Biochemist: Which surface of the target does the binder cover?

Structural biologist: One face of a helix and the strands beside it, on an acylphosphatase from a Cloacimonadota bacterium. Every structure and outcome here is a computational prediction, untested by experiment.

Biochemist: The target sequence is: MAVWELTVTGRVQGVGFRWFVKRLALGMEVTGWVRNMPDSSVLVLAQAQEDVLNVFVSLMRLGNSRASVAKIDISPLDDSKDYYDFEIRK

The starting binder, a nanobody numbered sequentially along its chain, is: QVQLVESGGGLVQAGGSLRLSCAASGFILNSAMMAWYRQAPGKEREWVAAIITLLRLIKYADSVKGRFTISRDNAKNTVYLQMNSLKPEDTAVYYCYVLRGREYWGQGTQVTVSA

Co-folded model of the target and the binder:
Amino acid sequence: MAVWELTVTGRVQGVGFRWFVKRLALGMEVTGWVRNMPDSSVLVLAQAQEDVLNVFVSLMRLGNSRASVAKIDISPLDDSKDYYDFEIRK
Amino acid sequence: QVQLVESGGGLVQAGGSLRLSCAASGFILNSAMMAWYRQAPGKEREWVAAIITLLRLIKYADSVKGRFTISRDNAKNTVYLQMNSLKPEDTAVYYCYVLRGREYWGQGTQVTVSA
């Protein structure tokens, strides 16, 4: 299991992107959360096996039909906290 | 270290075909998601096709469905994009992409489709 903090930049707010990320995460059994940030980026915390996380982030970059992902910054976290669902945070 | 090298771009008339190659090194394709993106002048980079080995899934952008085919050759660690029935709007730089803890992009190969 790994935990990644993902900073997603581009046209990613106001386009249904957080719902897209939640649906993707639930379909892949990825846990954590997603939120909009004040600087117009989206922050995602994702917990899963590393191979699953690589695919999850790759699919997240494809986006939905309205979003345009420019960049995803990945910060691996050492924290041993477990996440059991995937939620949208405000 | 992960490295991606695209090839096979060129100038082609509308209705023609090209095959792009993306040779990968530093990882084994059969456990990765590989994708093709493209960027036309003055436009945002857009996704074209993806092969998701972990999920046994292939996906295409709506604009290329039925015309483009993504495939892989594990022995050569290479992903291909067969582009048929090419249109002027397919003109772009085509990039190969993989995520392995970080985003990796190739340098791109130019495809130009003349009317």

True or false: I52M with Y97Q would boost the binder's affinity.

Structural biologist: False; predicted affinity falls sharply. Binder Ile52 in CDR2 rests against target Leu59, and binder Tyr97 in CDR3 against target Arg61. With both replaced, the complex cannot be placed reliably. Losing the aromatic ring beside arginine may matter, but the two mutations aren't separated.

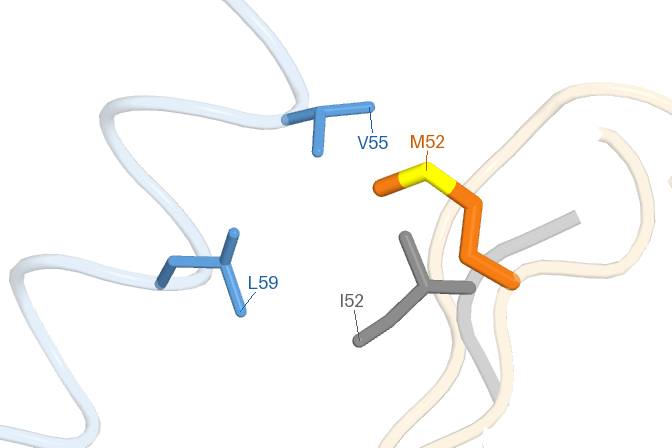
I52M overlaid on the earlier pose, with the old side chain gray, the new one orange, and target Val55 and Leu59 blue. Here and below, any dashes link polar atoms that lie close in one sampled model; the text counts only contacts that most of the models share.

Biochemist: Does E103V compromise recognition of the target?

Structural biologist: Yes, severely, in the prediction. Binder Glu103 in CDR3 forms a salt bridge with target Arg61 and a hydrogen bond to the backbone of target Ile72, touching both residues. Valine's side chain can make neither bond, which probably explains why no dependable pose remains.

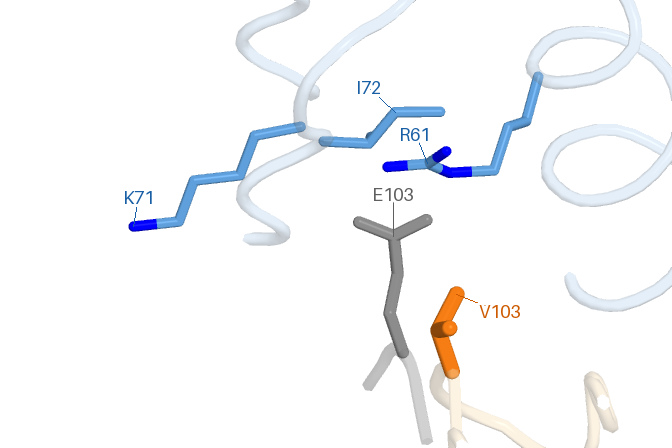
E103V overlaid on the earlier pose, near target Arg61, Lys71 and Ile72.

Biochemist: If G101L were adopted, would it be worth keeping?

Structural biologist: No, predicted binding declines steeply. Like glycine, leucine at this CDR3 position makes a backbone hydrogen bond to target Asn54, and it adds contact with target Trp4. But binder Tyr37 loses target Arg61. Perhaps the loop needs glycine's small size or flexibility.

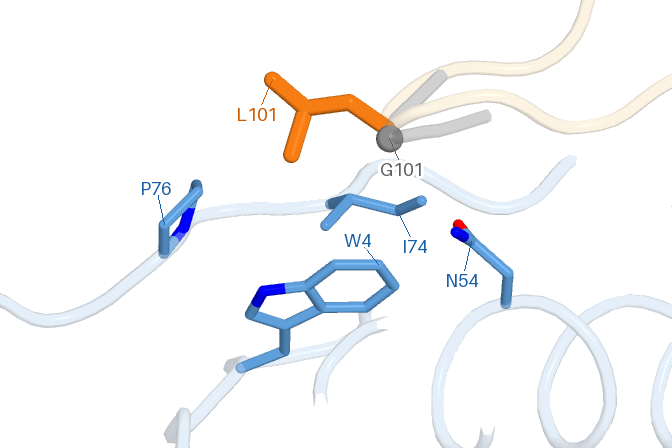
G101L beside target Trp4, Asn54, Ile74 and Pro76.

Biochemist: True or false: K59L, G101M and E103Y would raise affinity.

Structural biologist: False; modelled affinity drops heavily, and the pose becomes uncertain. Binder Lys59 in CDR2 lies against target Leu62, so leucine is chemically plausible there. However, this design also replaces Gly101 and Glu103, each already costly to change alone.

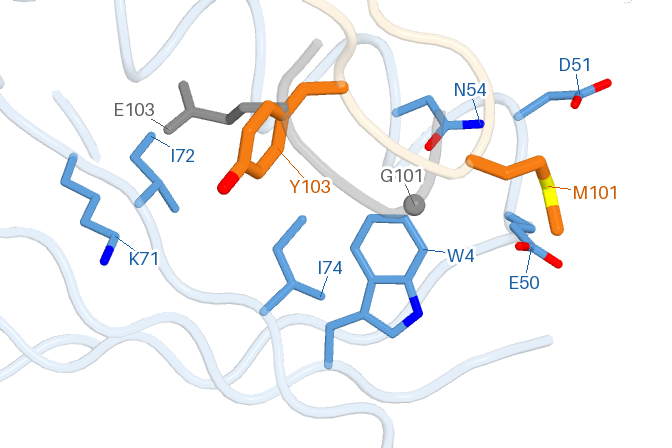
E103Y and G101M overlaid on the earlier pose, near target Trp4, Asn54 and Ile72.

Biochemist: Does I28T weaken recognition?

Structural biologist: No, predicted recognition improves, and this design becomes the incumbent, the best so far and the base for further mutations. Neither isoleucine nor the more polar threonine makes lasting target contact from this CDR1 position. Binder Met33 newly reaches target Val55, so the benefit may be indirect.

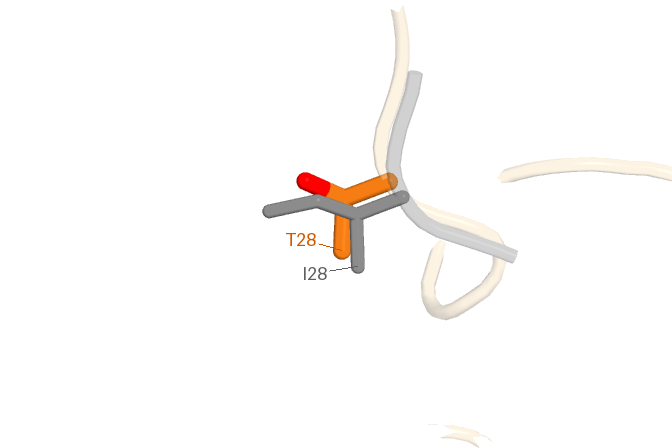
I28T, with no target residue close enough to draw.

Biochemist: Would Y97F, L99F and G101A be worth adopting?

Structural biologist: No, computed binding declines. These CDR3 positions keep their target partners: Phe97 meets Arg61, Ala101 bonds to Asn54, and Phe99, like leucine, touches Trp4, Asn54, Val57 and Ile74. Elsewhere, binder Tyr37 trades packing for a hydrogen bond with target Arg61, binder Met33 loses target Val55, and binder Glu44 loses its salt bridge to target Arg11. Even modest mutations seem to disturb the wider fit.

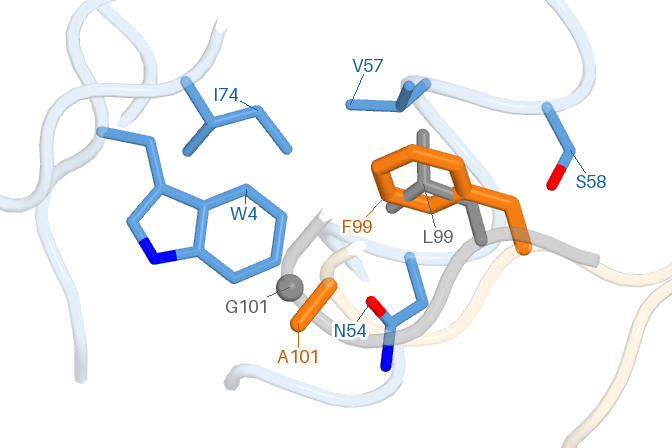
L99F and G101A near target Trp4, Asn54, Val57 and Ile74.

Biochemist: True or false: A32S would strengthen binding.

Structural biologist: False; predicted affinity stays about level. Neither alanine nor serine at this CDR1 position consistently meets the target, so the added hydroxyl has no evident partner there. The incumbent keeps alanine.

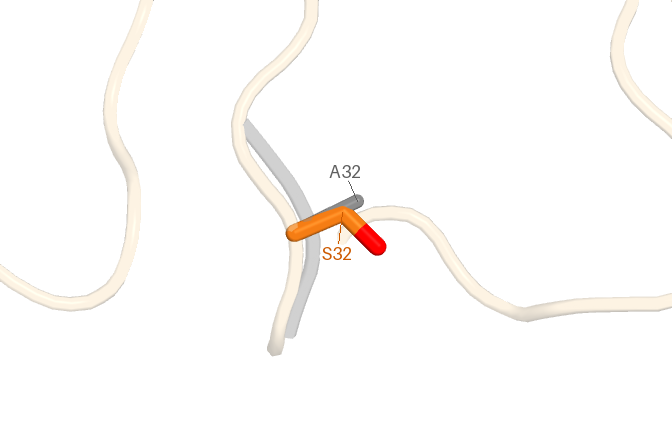
A32S, with no target residue within drawing range.

Biochemist: Do I52Y, G101R and E103N compromise recognition?

Structural biologist: Yes, badly, according to the model, which finds no trustworthy arrangement. Bulkier residues replace binder Ile52 by target Leu59 and binder Gly101 by target Asn54. Asparagine at 103 can hydrogen-bond, but it is shorter than glutamate and has no charge to pair with target Arg61.

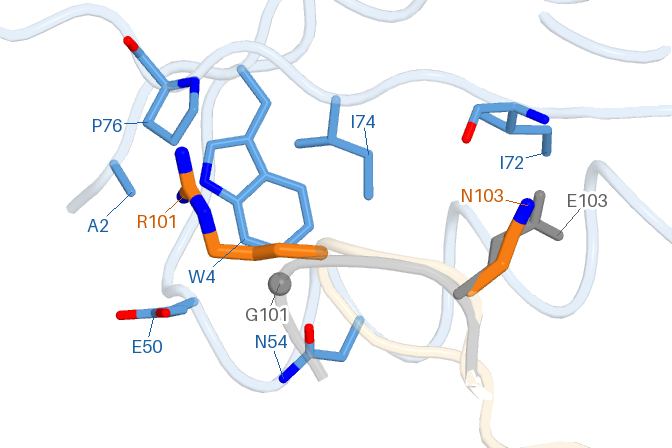
G101R and E103N overlaid on the earlier pose, near target Trp4, Asn54 and Ile72.

Biochemist: If L54I, L99D and E103Y were adopted, would they be worth keeping?

Structural biologist: No, predicted binding is far poorer, with no clear docking position. Binder Leu54 in CDR2 touches target Val52 and Val55, and isoleucine is a mild substitute. The likelier problems are a charge at 99, beside hydrophobic target Val57 and Ile74, and the loss of binder Glu103.

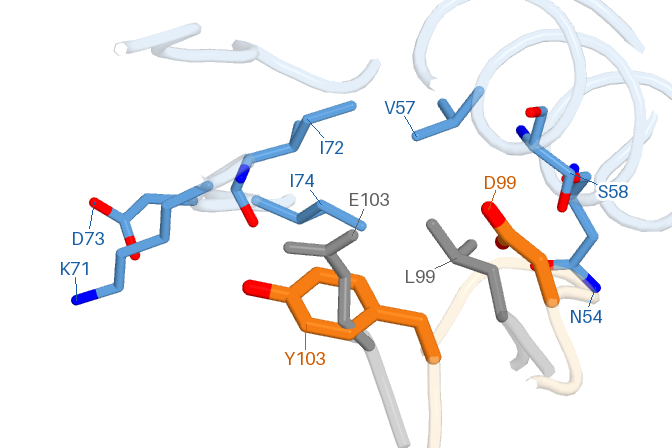
L99D and E103Y overlaid on the earlier pose, near target Val57, Ile72 and Ile74.

Biochemist: True or false: A32S, M34L and R56G would boost affinity.

Structural biologist: True, predicted affinity rises, and all three enter the incumbent. Binder Ser32 now grazes target Val55, while positions 34 in CDR1 and 56 in CDR2 make no regular target contact before or after. Binder Glu44 loses its salt bridge to target Arg11. The contacts don't explain the gain, but A32S alone was neutral, so at least one other mutation probably contributes.

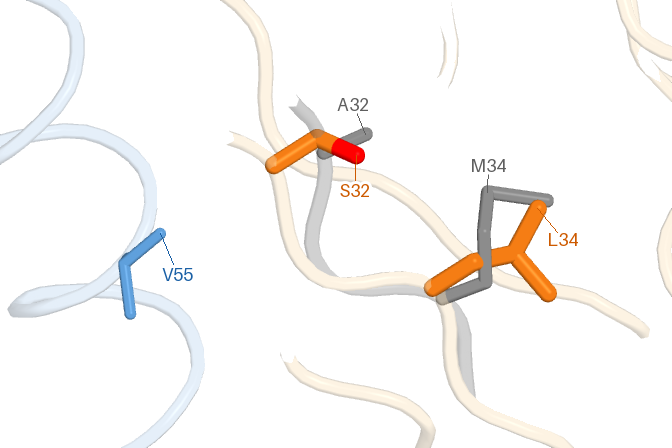
A32S and M34L, with target Val55.

Biochemist: Do S31R, L99Y and E103R impair recognition?

Structural biologist: Yes, predicted recognition suffers greatly, and the pose is unresolved. Binder Ser31 in CDR1 touches target Asp51, which might welcome arginine. But tyrosine enlarges the hydrophobic contact residue at 99, and arginine at 103 would face target Arg61, plausibly turning attraction into repulsion.

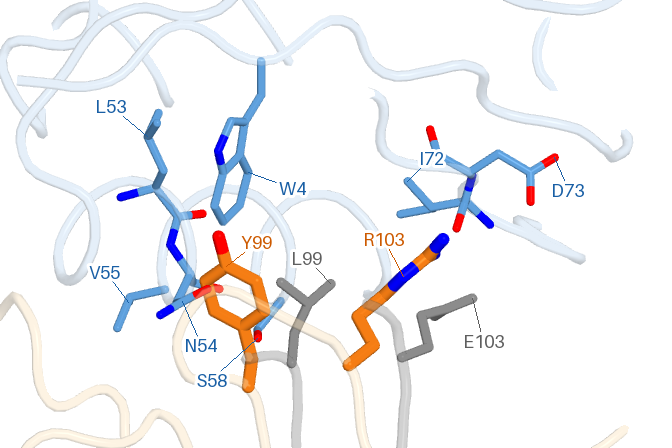
L99Y and E103R overlaid on the earlier pose, near target Trp4, Asn54 and Ile72.

Biochemist: Would L55G be worth keeping for binding?

Structural biologist: No, modelled binding weakens. Binder Leu55 in CDR2 only brushes target Val55 and Leu59, and glycine loses both. Binder Ile52 gains target Leu59 and binder Glu103 gains packing against target Ile72, but binder Met33 and Leu54 let go of target Val55, and Leu54 of target Val52 too. The leucine may steady its neighbours.

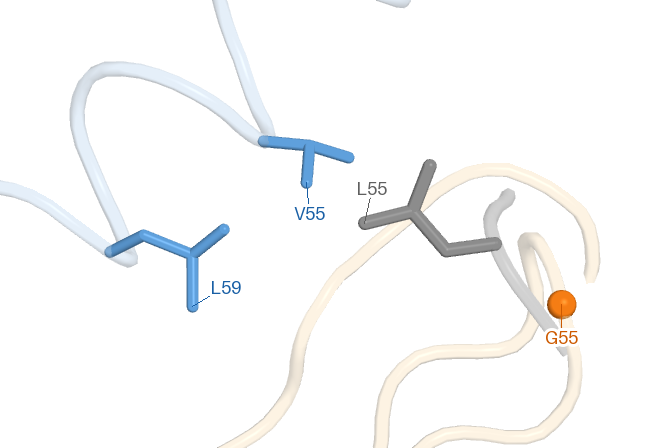
L55G beside target Val55 and Leu59.

Biochemist: True or false: L54S with R100K would increase affinity.

Structural biologist: True, computed affinity goes up, making this the incumbent. Binder Leu54 touches target Asp51, Val52 and Val55, whereas serine just skims Val55. In CDR3, Lys100 gives up the salt bridge from Arg100 to target Asp51.

The nanobody also shifts. Its Met33 exchanges target Val55 and Leu59 for Arg61, its Glu44 regains target Arg11, and its Trp47 hydrogen-bonds to the backbone of target Leu62, though its Leu99 leaves target Trp4. The new seating may outweigh the losses, but neither mutation can be credited alone.

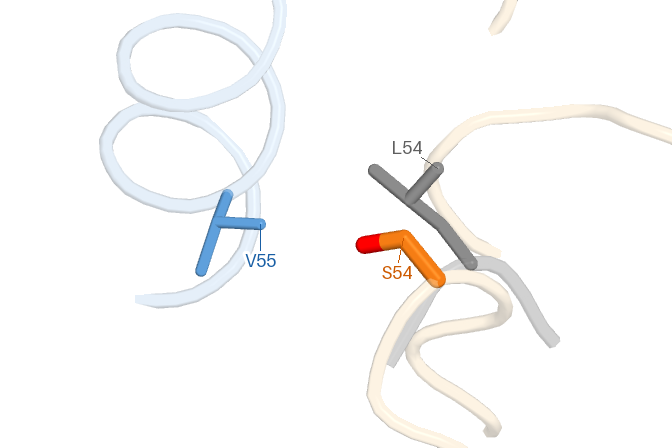
L54S near target Val55, with the old binder overlaid on the new pose.

Biochemist: Do S32D, I52L and L55P compromise recognition?

Structural biologist: Yes, the predicted loss is large. Aspartate at 32 touches target Asn54 more faintly than serine, leucine at 52 moves from target Ser58 and Leu59 to Val55, and proline at 55 loses target Val55. Despite some new contacts elsewhere, binder Met33 loses target Arg61, as does the hydrogen bond from binder Tyr97, and binder Ala50 leaves target Leu62. Proline may distort CDR2.

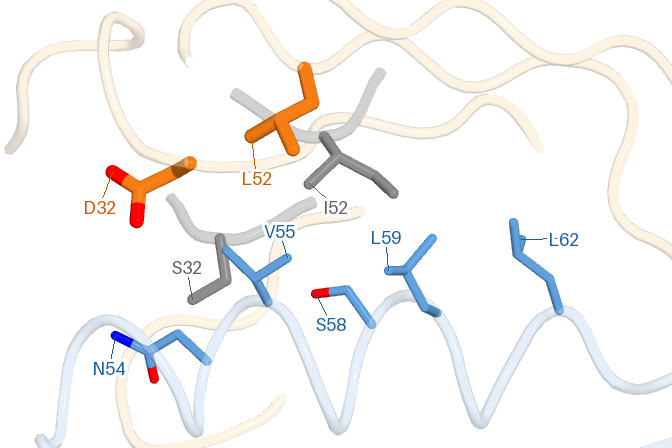
I52L and S32D near target Asn54, Val55, Ser58 and Leu59.

Biochemist: If L99I and E103W were adopted, would they earn their place?

Structural biologist: No, predicted binding falls a long way, leaving no credible pose. Isoleucine preserves the hydrophobic character of binder Leu99 against target Val57. Tryptophan is the likelier culprit, crowding the space by target Arg61, Lys71 and Ile72 without glutamate's charge.

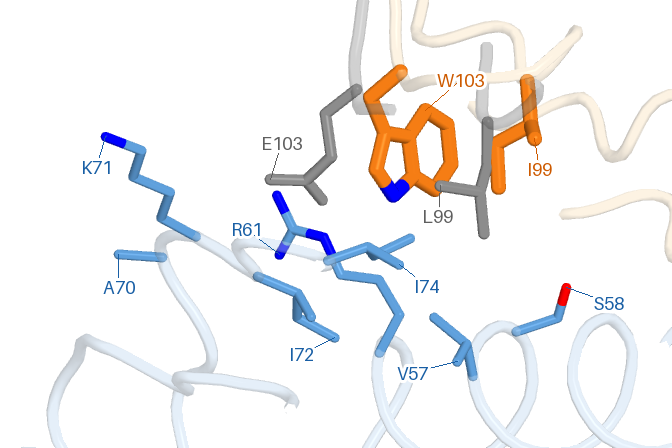
E103W and L99I overlaid on the earlier pose, near target Val57, Arg61 and Ile72.

Biochemist: True or false: S32H, S54D and E103I would tighten binding.

Structural biologist: False; expected affinity is much lower, and the placement is unreliable. The two binder serines, by target Asn54 and Val55, become larger or charged. Isoleucine at 103 removes the carboxylate, as valine did, which could suffice to explain the result.

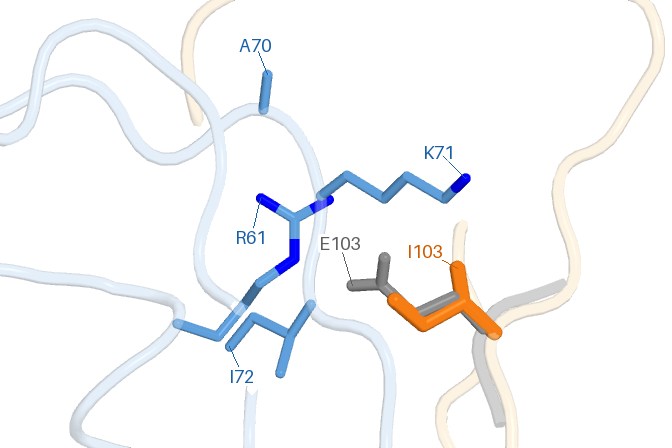
E103I overlaid on the earlier pose, near target Arg61, Lys71 and Ile72.

Biochemist: Do M33N, Y97E and L99D harm recognition?

Structural biologist: Yes, drastically in the prediction, with no convincing complex. Binder Met33 covers target Ser58, Arg61 and Leu62, Tyr97 both touches and hydrogen-bonds to target Arg61, and Leu99 meets target Val57. Shorter or charged replacements probably sacrifice that packing, even with a second glutamate offered to the arginine.

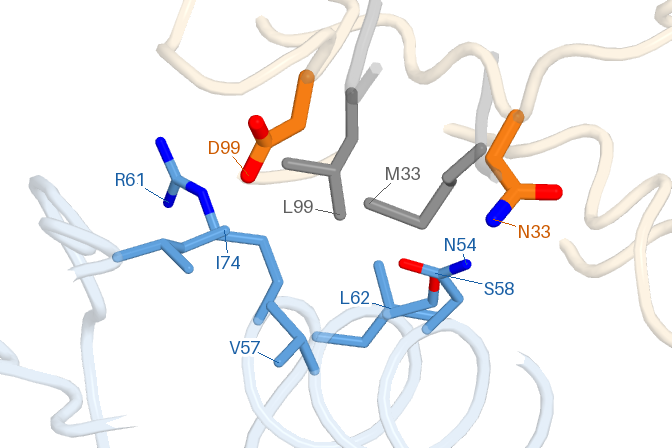
L99D and M33N overlaid on the earlier pose, near target Val57, Ser58, Arg61 and Leu62.

Biochemist: Would S54D with G101S be worth adopting?

Structural biologist: No, modelled binding declines markedly. Aspartate at 54 adds light contact with target Asp51 and Asn54 to serine's with Val55, so like charges may repel. Serine at 101 grazes target Ile74 as glycine does, while binder Glu103 loses packing against target Ile72. Either mutation could be responsible.

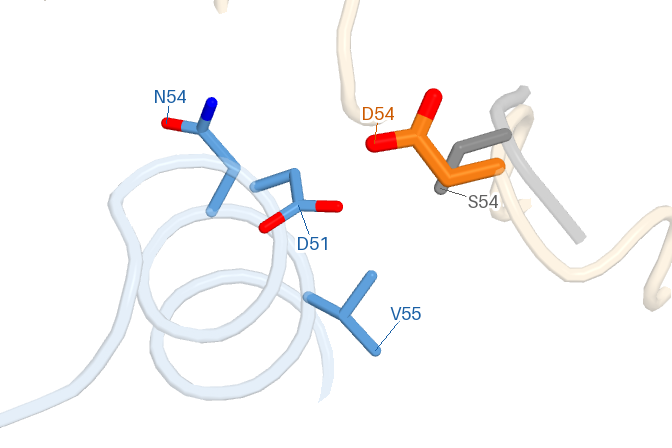
S54D beside target Asp51, Asn54 and Val55.

Biochemist: True or false: S32V, A50L and G101P would boost affinity.

Structural biologist: False; predicted affinity plunges, and no pose is well supported. Valine removes the hydroxyl beside target Asn54, leucine adds bulk where binder Ala50 in CDR2 already meets target Leu62, and proline restricts the CDR3 backbone near target Ile74. Their effects can't be disentangled.

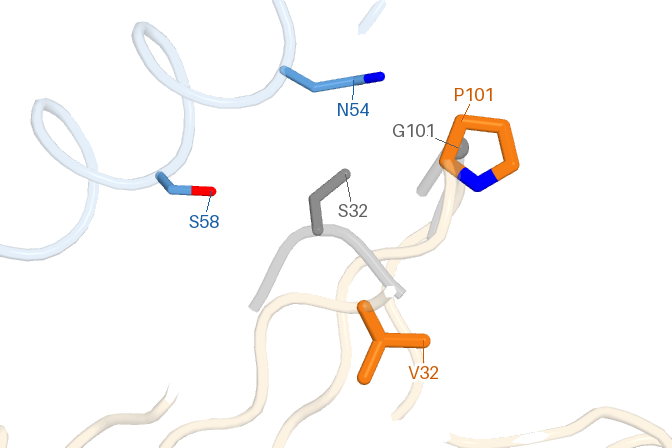
G101P and S32V overlaid on the earlier pose, near target Asn54 and Ser58.

Biochemist: Which design is best overall?

Structural biologist: The one carrying I28T, A32S, M34L, L54S, R56G and R100K. It is predicted to bind far better than the starting nanobody, with a confidently modelled interface.

Its sequence is: QVQLVESGGGLVQAGGSLRLSCAASGFTLNSSMLAWYRQAPGKEREWVAAIITSLGLIKYADSVKGRFTISRDNAKNTVYLQMNSLKPEDTAVYYCYVLKGREYWGQGTQVTVSA

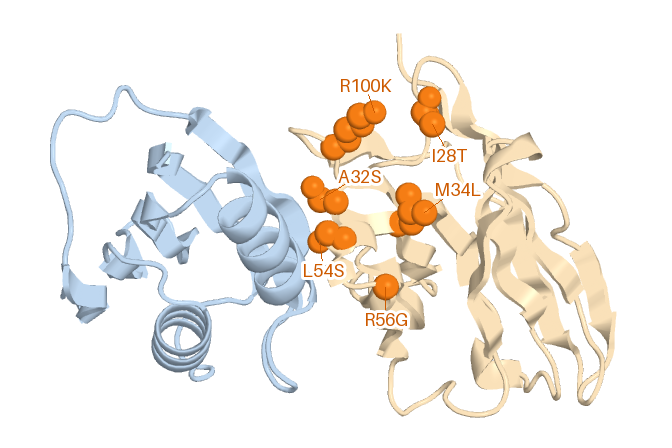
The final complex, with the target pale blue, the binder pale orange and the mutated side chains as orange spheres.

Biochemist: So what does this target want from a binder?

Structural biologist: The predictions favor surrounding target Arg61 with binder Glu103 for charge pairing, Tyr37 and Tyr97 for hydrogen bonds, and Met33 for packing. Glu103 also bonds to the backbone of target Ile72, and every design replacing it fares far worse.

Along the helix they favor nonpolar contacts: binder Trp47, Ala50 and the stem of Lys59 at target Leu62, binder Ile52 at target Leu59, binder Leu55 at target Val55, and binder Leu99 at target Val57. Binder Glu44 adds a salt bridge to target Arg11 and a hydrogen bond to target Ser68.

They favor keeping glycine at binder position 101 and leucine at 55. Aspartate at 54 or 99 also looks best avoided, though that evidence comes only from combined mutations. The predicted gains come from changes around the edge of the interface that leave these core residues in place.